The target was protein TusB from Candidatus Erwinia haradaeae.

Target sequence: MLHTISRSPFYCDFPAILRLMSAGDDVLLLEDGVLSAIQGAETLKGLLNIMISLYILKEDLIARGLLIYISPQAQVISYDGFIELKIQHAQQISW

Starting nanobody, numbered sequentially along the chain: EVQLVESGGGVVQPGGSLRLSCVASRIINDDIIFAWYRQTPGNQRDWLATIYPGNYTKYADSVKGRFTVSRDNAKNTVYLQMNSLRPEDTALYYCRDSDSIYWGQGTLVTVSS

This is the structural model for those sequences.
Amino acid sequence: MLHTISRSPFYCDFPAILRLMSAGDDVLLLEDGVLSAIQGAETLKGLLNIMISLYILKEDLIARGLLIYISPQAQVISYDGFIELKIQHAQQISW
Amino acid sequence: EVQLVESGGGVVQPGGSLRLSCVASRIINDDIIFAWYRQTPGNQRDWLATIYPGNYTKYADSVKGRFTVSRDNAKNTVYLQMNSLRPEDTALYYCRDSDSIYWGQGTLVTVSS
């Protein structure tokens, strides 16, 4: 299953979102959701404690000046990678 | 369907060196982010090194000073130069780029006395 998170962790119930994720899910951070993966953030620790694949949209990082501040454990993908990720999943949940 | 093919793995003695190659099936440019990972059986892939636009690089603490990532866009190739190899560097090594979500087969590095 693909979870897309576009809202900042400051404006959503991030712990509740984490509870609905399962091992093997893919998680994509985009728009303001990219703030969840800043190096050292508690939200990042929550995501990395789950056996999920974590992706971040490159274009949204560049637009916010965050590219080098994001944890390297998250997989930064371009718009082309984003399209491939969406194609791979029949079921998707947006947060 | 962008494919990355890892190569250059082999068997080396502790203290030895290897250069891994990652060849892309598409033309690469300076805007593409590349990263190297390694994996031992039963574990998740560990991040090792990333090369960013402008050739800015980052390394995991475990390999910093021993491994160097570089790119040659004319050859569609990214390299991982591995020096001062240790037995704990034994793993299957993978590369990824920011235009794809796929993993290749990897290239095996074995460091043994």
């Amino acid at each position: 299953m693909l979870h897309t998170i576009s809202r900042s962790p400051f404006y959503c119930d991030f712990p509740a979102i984490l509870r609905l994720m399962s091992a093997g899910d893919d998680v994509l951070l985009l728009e303001d959701g990219v703030l969840s993966a800043i190096q050292g953030a508690e939200t990042l620790k929550g995501l990395l404690n789950i056996m999920i694949s974590l992706y971040i949209l490159k274009e949204d990082l560049i637009a916010r000046g965050l590219l080098i501040y994001i944890s390297p454990q998250a997989q930064v993908i371009s718009y082309d990678g984003f399209i491939e990720l969406k194609i791979q999943h029949a079921q998707q949940i947006s947060w | 369907e962008v494919q990355l093919v890892e190569s250059g793995g082999g068997v080396v003695q502790p203290g030895g060196s290897l250069r891994l190659s990652c060849v892309a099936s598409r033309i690469i440019n300076d805007d593409i982010i590349f990263a190297w990972y390694r994996q031992t059986p039963g574990n998740q892939r560990d991040w090792l090194a990333t090369i960013y636009p402008g050739n800015y690089t980052k390394y995991a603490d475990s390999v910093k000073g021993r491994f160097t990532v570089s790119r040659d866009n004319a050859k569609n190739t990214v390299y991982l130069q591995m020096n001062s190899l240790r037995p704990e560097d034994t793993a299957l090594y993978y590369c990824r780029d920011s235009d794809s979500i796929y993993w290749g087969q990897g290239t095996l590095v074995t460091v043994s006395s």

Every structure and every effect on binding described here was computed, not measured.

The first mutant, I32T+N55D+S98W, was predicted to bind the target worse than the starting design. In the binder's CDR3 loop, Ser98 had rested against target Ile77 and used its backbone to hydrogen-bond with Ser78. Binder Ile32 and Asn55, in CDR1 and CDR2, had made no steady contact. The mutant could not be placed reliably on the target, so what the much larger tryptophan did was unclear.

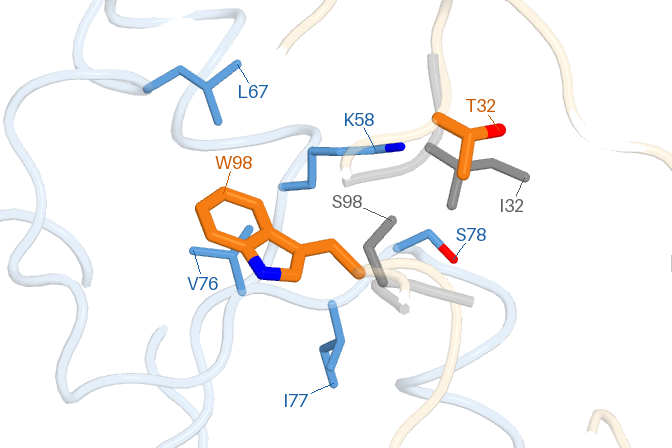
S98W and I32T near target Lys58, Ile77 and Ser78, with old side chains in gray, new ones in orange and target residues in blue. Each close-up shows one of several predicted models, with close polar atoms joined by dashes; the text counts only contacts that most of the models share.

Against the running best, still the starting design, N55D+S98W lowered predicted affinity. Keeping Ile32 did not restore a dependable binding geometry. Either the new negative charge in CDR2 or the extra bulk in CDR3 could have been responsible.

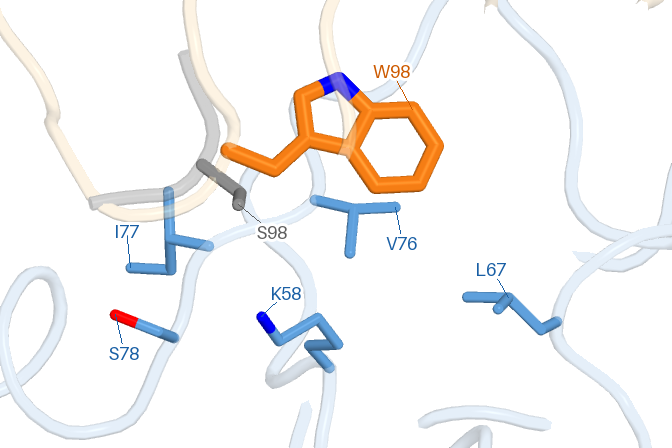
S98W beside target Lys58, Leu67, Val76, Ile77 and Ser78.

The outcome of I33T+S98G was a large loss of predicted binding. Ile33 in CDR1 had leaned on target Lys58, Leu67 and Val76. Threonine offers less nonpolar surface, and glycine may have loosened the backbone that paired with target Ser78, but no trustworthy complex emerged to confirm either idea.

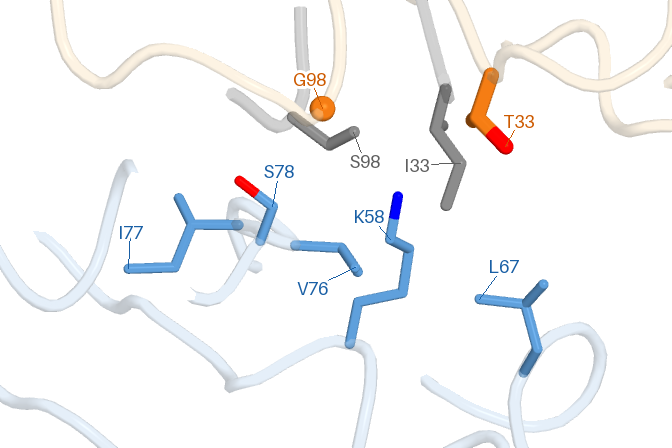
S98G and I33T with target Lys58, Leu67, Val76 and Ser78.

When I33V+S98T+I101K was applied, the hold on the target was expected to weaken sharply. Ile101 in CDR3 had nestled among target Tyr55, Ile77, Gly81, Glu84 and Leu85. Putting a charged lysine on that largely nonpolar patch seemed the likeliest problem, although the two milder mutations also altered contact residues and the mutant's position was uncertain.

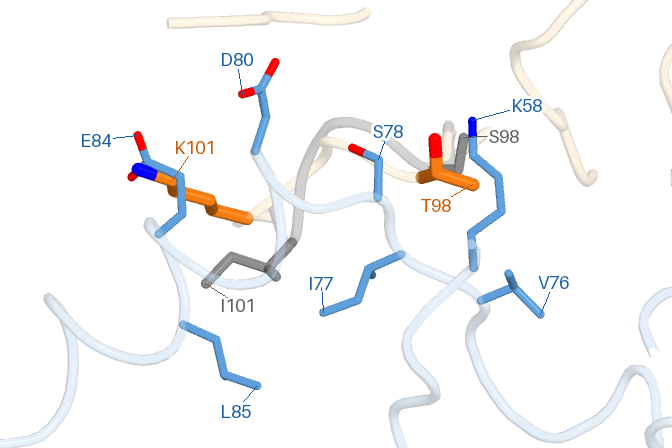
I101K and S98T, overlaid on the earlier design's pose, near target Ile77, Ser78, Glu84 and Leu85.

Once R96L+I101P was introduced, the nanobody became a far weaker binder in the prediction, with no well-defined fit. Arg96 in CDR3 had lain against target Gln75 and formed a hydrogen bond that leucine's side chain cannot make. Proline at 101 restricts the backbone and probably covered the patch around target Ile77 less well than isoleucine.

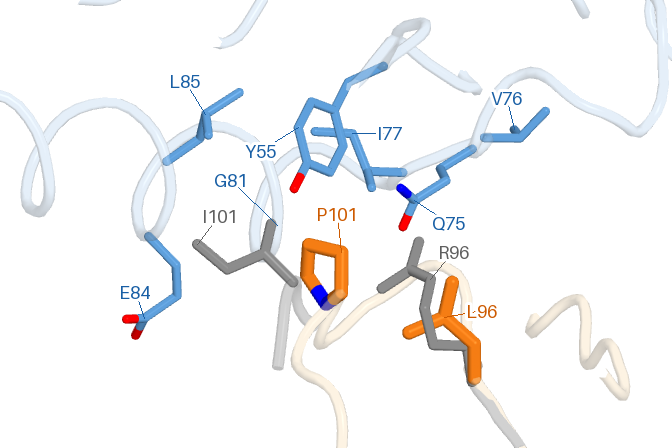
I101P and R96L, overlaid on the earlier design's pose, with target Tyr55, Gln75, Ile77 and Leu85.

The short version for Y52L+S100T+I101N: likely much worse binding. Tyr52 in CDR2 had contacted target Leu67, while Ser100 in CDR3 had only grazed Ile77 and Gly81. The new contacts could not be established. Polar asparagine seemed a poor substitute for Ile101, though that residue had again been replaced alongside others.

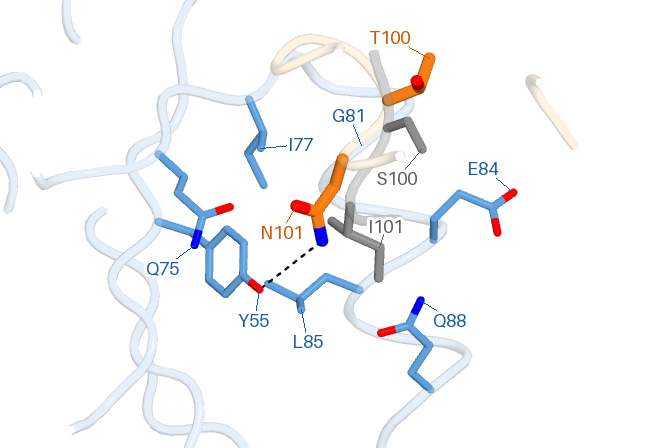
I101N and S100T facing target Tyr55, Ile77, Gly81, Glu84 and Leu85.

D31E+S98K+Y102N made the modelled binder bind far worse and left its placement unresolved. The backbone of Asp31 in CDR1 had bonded to target Lys58, and Tyr102 in CDR3 had hydrogen-bonded to target Glu84 and Gln88. Asparagine may have been too short to reach that helix, and a lysine at 98 may have been repelled by target Lys58.

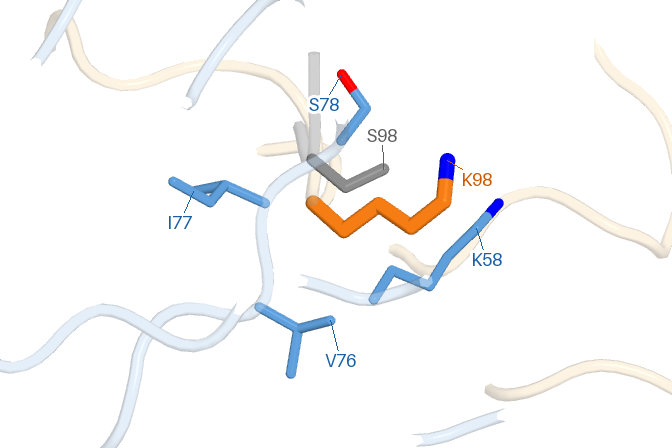
S98K next to target Lys58, Val76, Ile77 and Ser78.

With the running best as the baseline, R96S+S98W raised predicted affinity greatly. Ser96 gave up arginine's contact with target Gln75, while Trp98 settled against the nonpolar Leu67, Pro72 and Val76 and bonded through its backbone to target Lys58. Binder Asp99 took over the backbone pairing with target Ser78, and the backbones of framework Arg45 and Trp47 gained bonds to target Gln73. Binder Asp31 and Ile33 let go of target Lys58.

Tryptophan had fared poorly in the earlier mutants, so perhaps shrinking Arg96 made room for it, or perhaps N55D had been the liability. Both R96S and S98W were carried forward in the new running best.

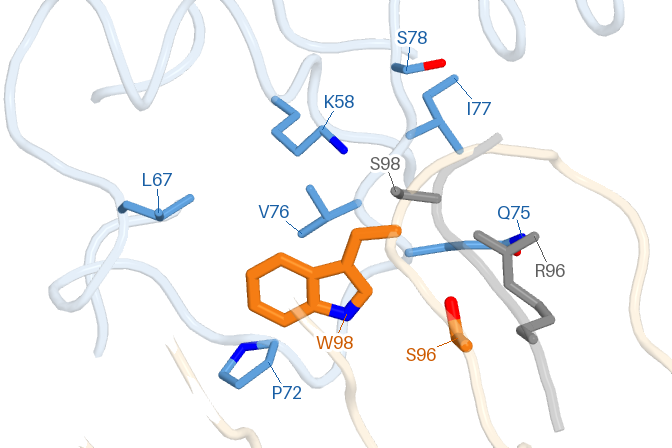
S98W and R96S among target Lys58, Leu67, Pro72, Gln75 and Val76.

The computed outcome of Y56D+Y102S was a large loss of binding. Tyr56 in CDR2 had rested on target Ile68, whereas aspartate found no steady partner. Tyr102 had lain along target Glu84, which serine only brushed. Binder Arg45 also lost its bond to target Gln73. Both rings apparently supplied surface that small polar residues could not.

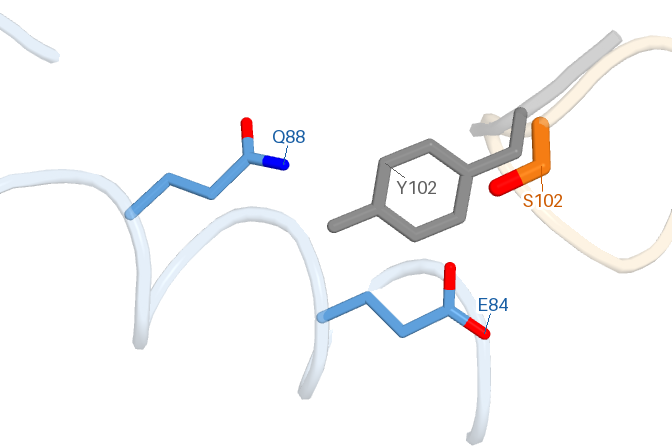
Y102S beside target Glu84 and Gln88.

With T50W+K58V applied in CDR2, binding was expected to weaken substantially. The binder's own Lys58 had hydrogen-bonded to the backbone of target Ile68, something a valine side chain cannot do. Thr50 had just reached target Pro72, and tryptophan may have overfilled that space. No convincing arrangement was found for this mutant.

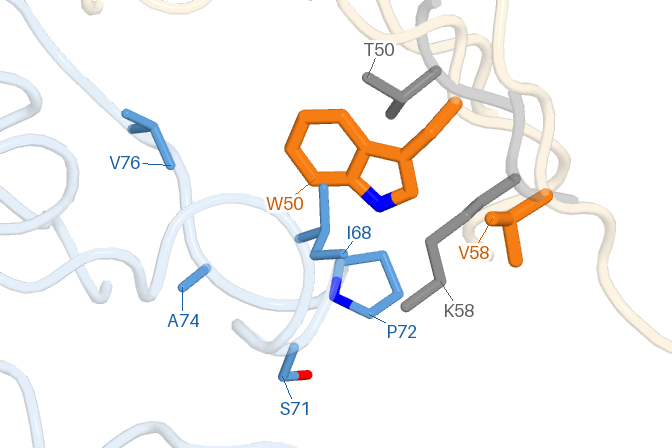
Binder mutations T50W and K58V near target Ile68, Ser71 and Pro72.

Once W98D+S100R was introduced, the design became a much weaker predicted binder. Asp98 formed a salt bridge with target Lys58, touched Ile77 and paired with the backbone of Ser78, but tryptophan's contacts with Leu67, Pro72 and Val76 were gone. Arg100 traded serine's hydrogen bond to target Glu84 for a backbone bond to Gln75. Framework Tyr37, Arg45 and Trp47 also lost their bonds to target Pro72 and Gln73. The salt bridge evidently did not cover these losses.

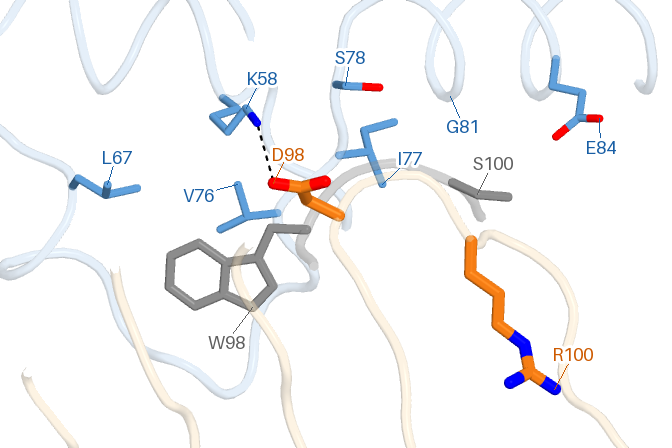
W98D and S100R with target Lys58, Leu67, Ser78 and Glu84.

For Y52F+W98D+D99Y, the short prediction was much worse binding. Phe52 kept tyrosine's contacts with target Leu67 and Ile68, and Asp98 again exchanged the nonpolar patch for a salt bridge. Tyr99 removed a negative charge close to target Asp80, but it abandoned aspartate's bonds to Ser78 and paired with the backbone of Gly81 instead. The binder shifted and the same framework bonds disappeared, suggesting that Trp98 had helped hold the framework in place.

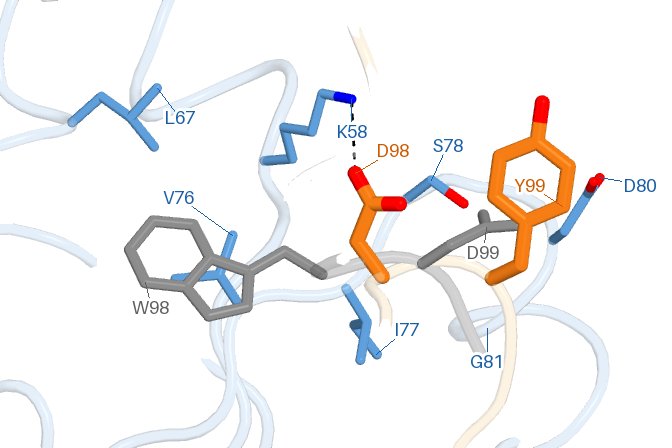
W98D and D99Y near target Lys58, Ser78, Asp80 and Gly81.

D97V+W98L+I101V, all in CDR3, was predicted to bind far worse. Asp97 had only skimmed target Lys58, but Trp98 and Ile101 had each covered a broad patch. Their replacements were still hydrophobic but smaller, so size and shape may have mattered as well. Without a reliable complex, that remained an inference.

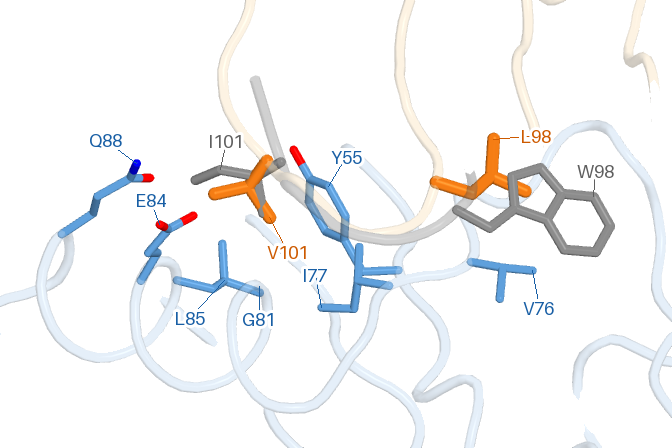
I101V and W98L against target Tyr55, Val76, Ile77 and Leu85.

Relative to the running best, I33T+Y52S lowered computed affinity steeply, and the binder found no clear position. Binder Ile33 and Tyr52 had both pressed on target Leu67, with the tyrosine also reaching Ile68. Making both smaller and more polar probably left that hydrophobic loop poorly covered.

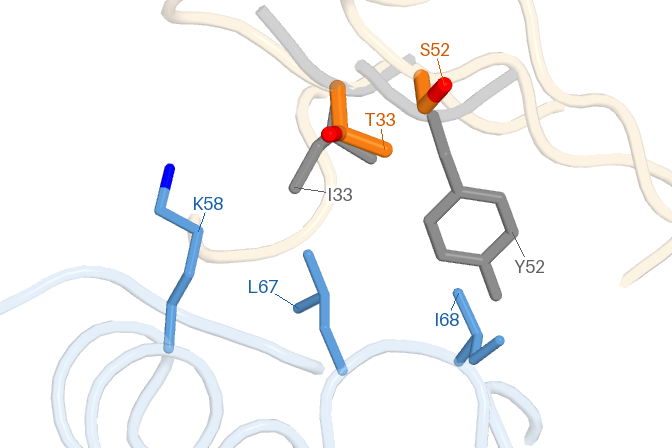
I33T and Y52S, overlaid on the earlier design's pose, beside target Lys58, Leu67 and Ile68.

The result of T50N+Y56F+Y102R was a heavy loss of modelled binding. Asn50 touched target Pro72 as lightly as threonine had, Phe56 lost the contact with Ile68, and Arg102 merely grazed Gln75 and Glu84. Elsewhere, binder Tyr52 came off target Leu67, and the framework's backbone bonds to Gln73 vanished. A ring alone did not preserve the contact at 56 here, hinting at a role for tyrosine's hydroxyl.

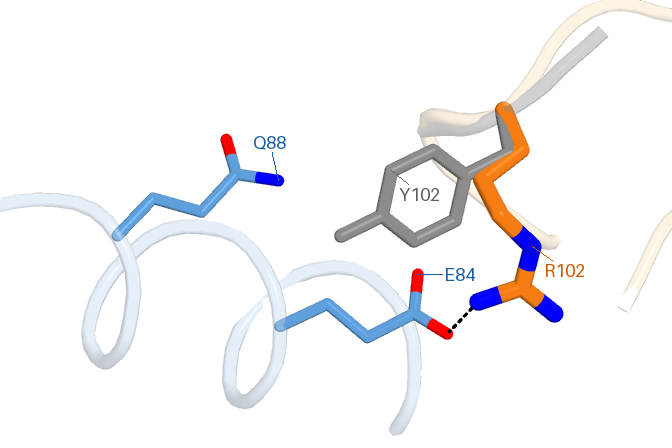
Y102R alongside target Glu84 and Gln88.

When Y52F+S100V+I101Y was applied, the interaction was predicted to weaken greatly, and no dependable structure resulted. Valine lacks the hydroxyl of Ser100, which had hydrogen-bonded to target Glu84. Tyrosine may have been too bulky for the site of Ile101, whose backbone had also bonded to target Gln75 and Glu84. Phe52 was a less obvious suspect, having kept its contacts in an earlier mutant.

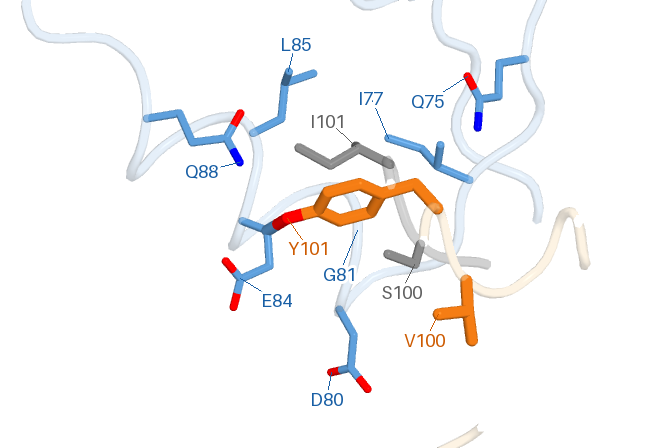
I101Y and S100V among target Gln75, Ile77, Gly81, Glu84 and Leu85.

Once I33T+T50S+S100H was introduced, the nanobody became a tighter binder in the prediction. His100 kept a hydrogen bond to target Glu84 and also packed against it. Thr33 had only a light touch on target Leu67, but binder Pro53 now rested on that residue. Ser50, like threonine, just brushed target Pro72. Histidine's added contact was a plausible source of the gain, though it was not tested alone. All three mutations joined the running best.

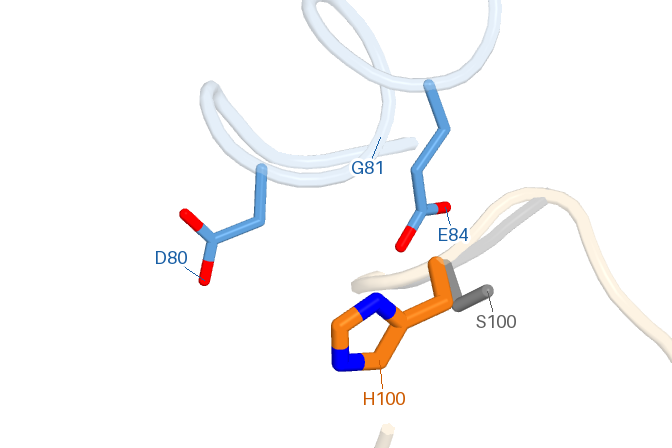
S100H beside target Asp80, Gly81 and Glu84.

That mutant was the best overall. It carried I33T+T50S+R96S+S98W+S100H, had a confidently modelled interface and was predicted to bind far better than the start.

Final sequence: EVQLVESGGGVVQPGGSLRLSCVASRIINDDITFAWYRQTPGNQRDWLASIYPGNYTKYADSVKGRFTVSRDNAKNTVYLQMNSLRPEDTALYYCSDWDHIYWGQGTLVTVSS

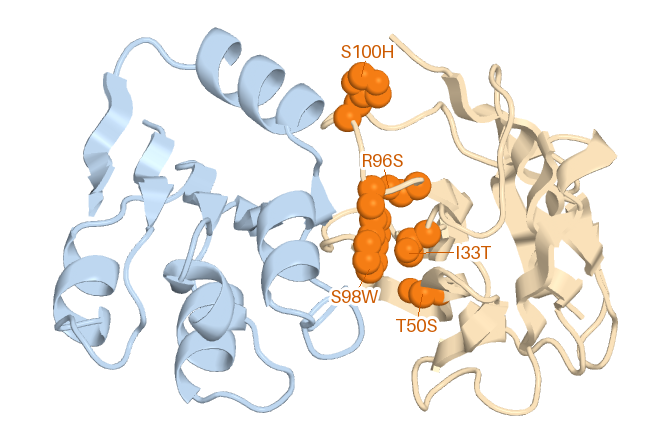
The whole final complex, with the target in pale blue, the binder in pale orange and side chains that differ from the start as orange spheres.

Against TusB, the predictions favored two hydrophobic anchors in CDR3. One was tryptophan at 98, accompanied by a small serine at 96, covering target Leu67, Pro72 and Val76. The other was isoleucine at 101, on the patch around target Tyr55, Ile77 and Leu85. Between them, Asp99 paired with target Ser78, and a histidine at 100 both bonded to and packed against target Glu84.

Around that core, the favored binder kept tyrosines at 52 and 56 on the target's Leu67 and Ile68 loop, a lysine at 58 bonding to that loop's backbone, and a tyrosine at 102 beside target Glu84. Framework Tyr37, Arg45, Asp46 and Trp47 held target Pro72 and Gln73, while binder positions 33 and 50 tolerated small polar residues.

Because the mutations came in groups, the warnings are inferences. The predictions favored leaving Ile101 and those tyrosines intact, keeping bulk away from position 50, and not trading the packing of Trp98 for a smaller side chain, even one that offered a salt bridge.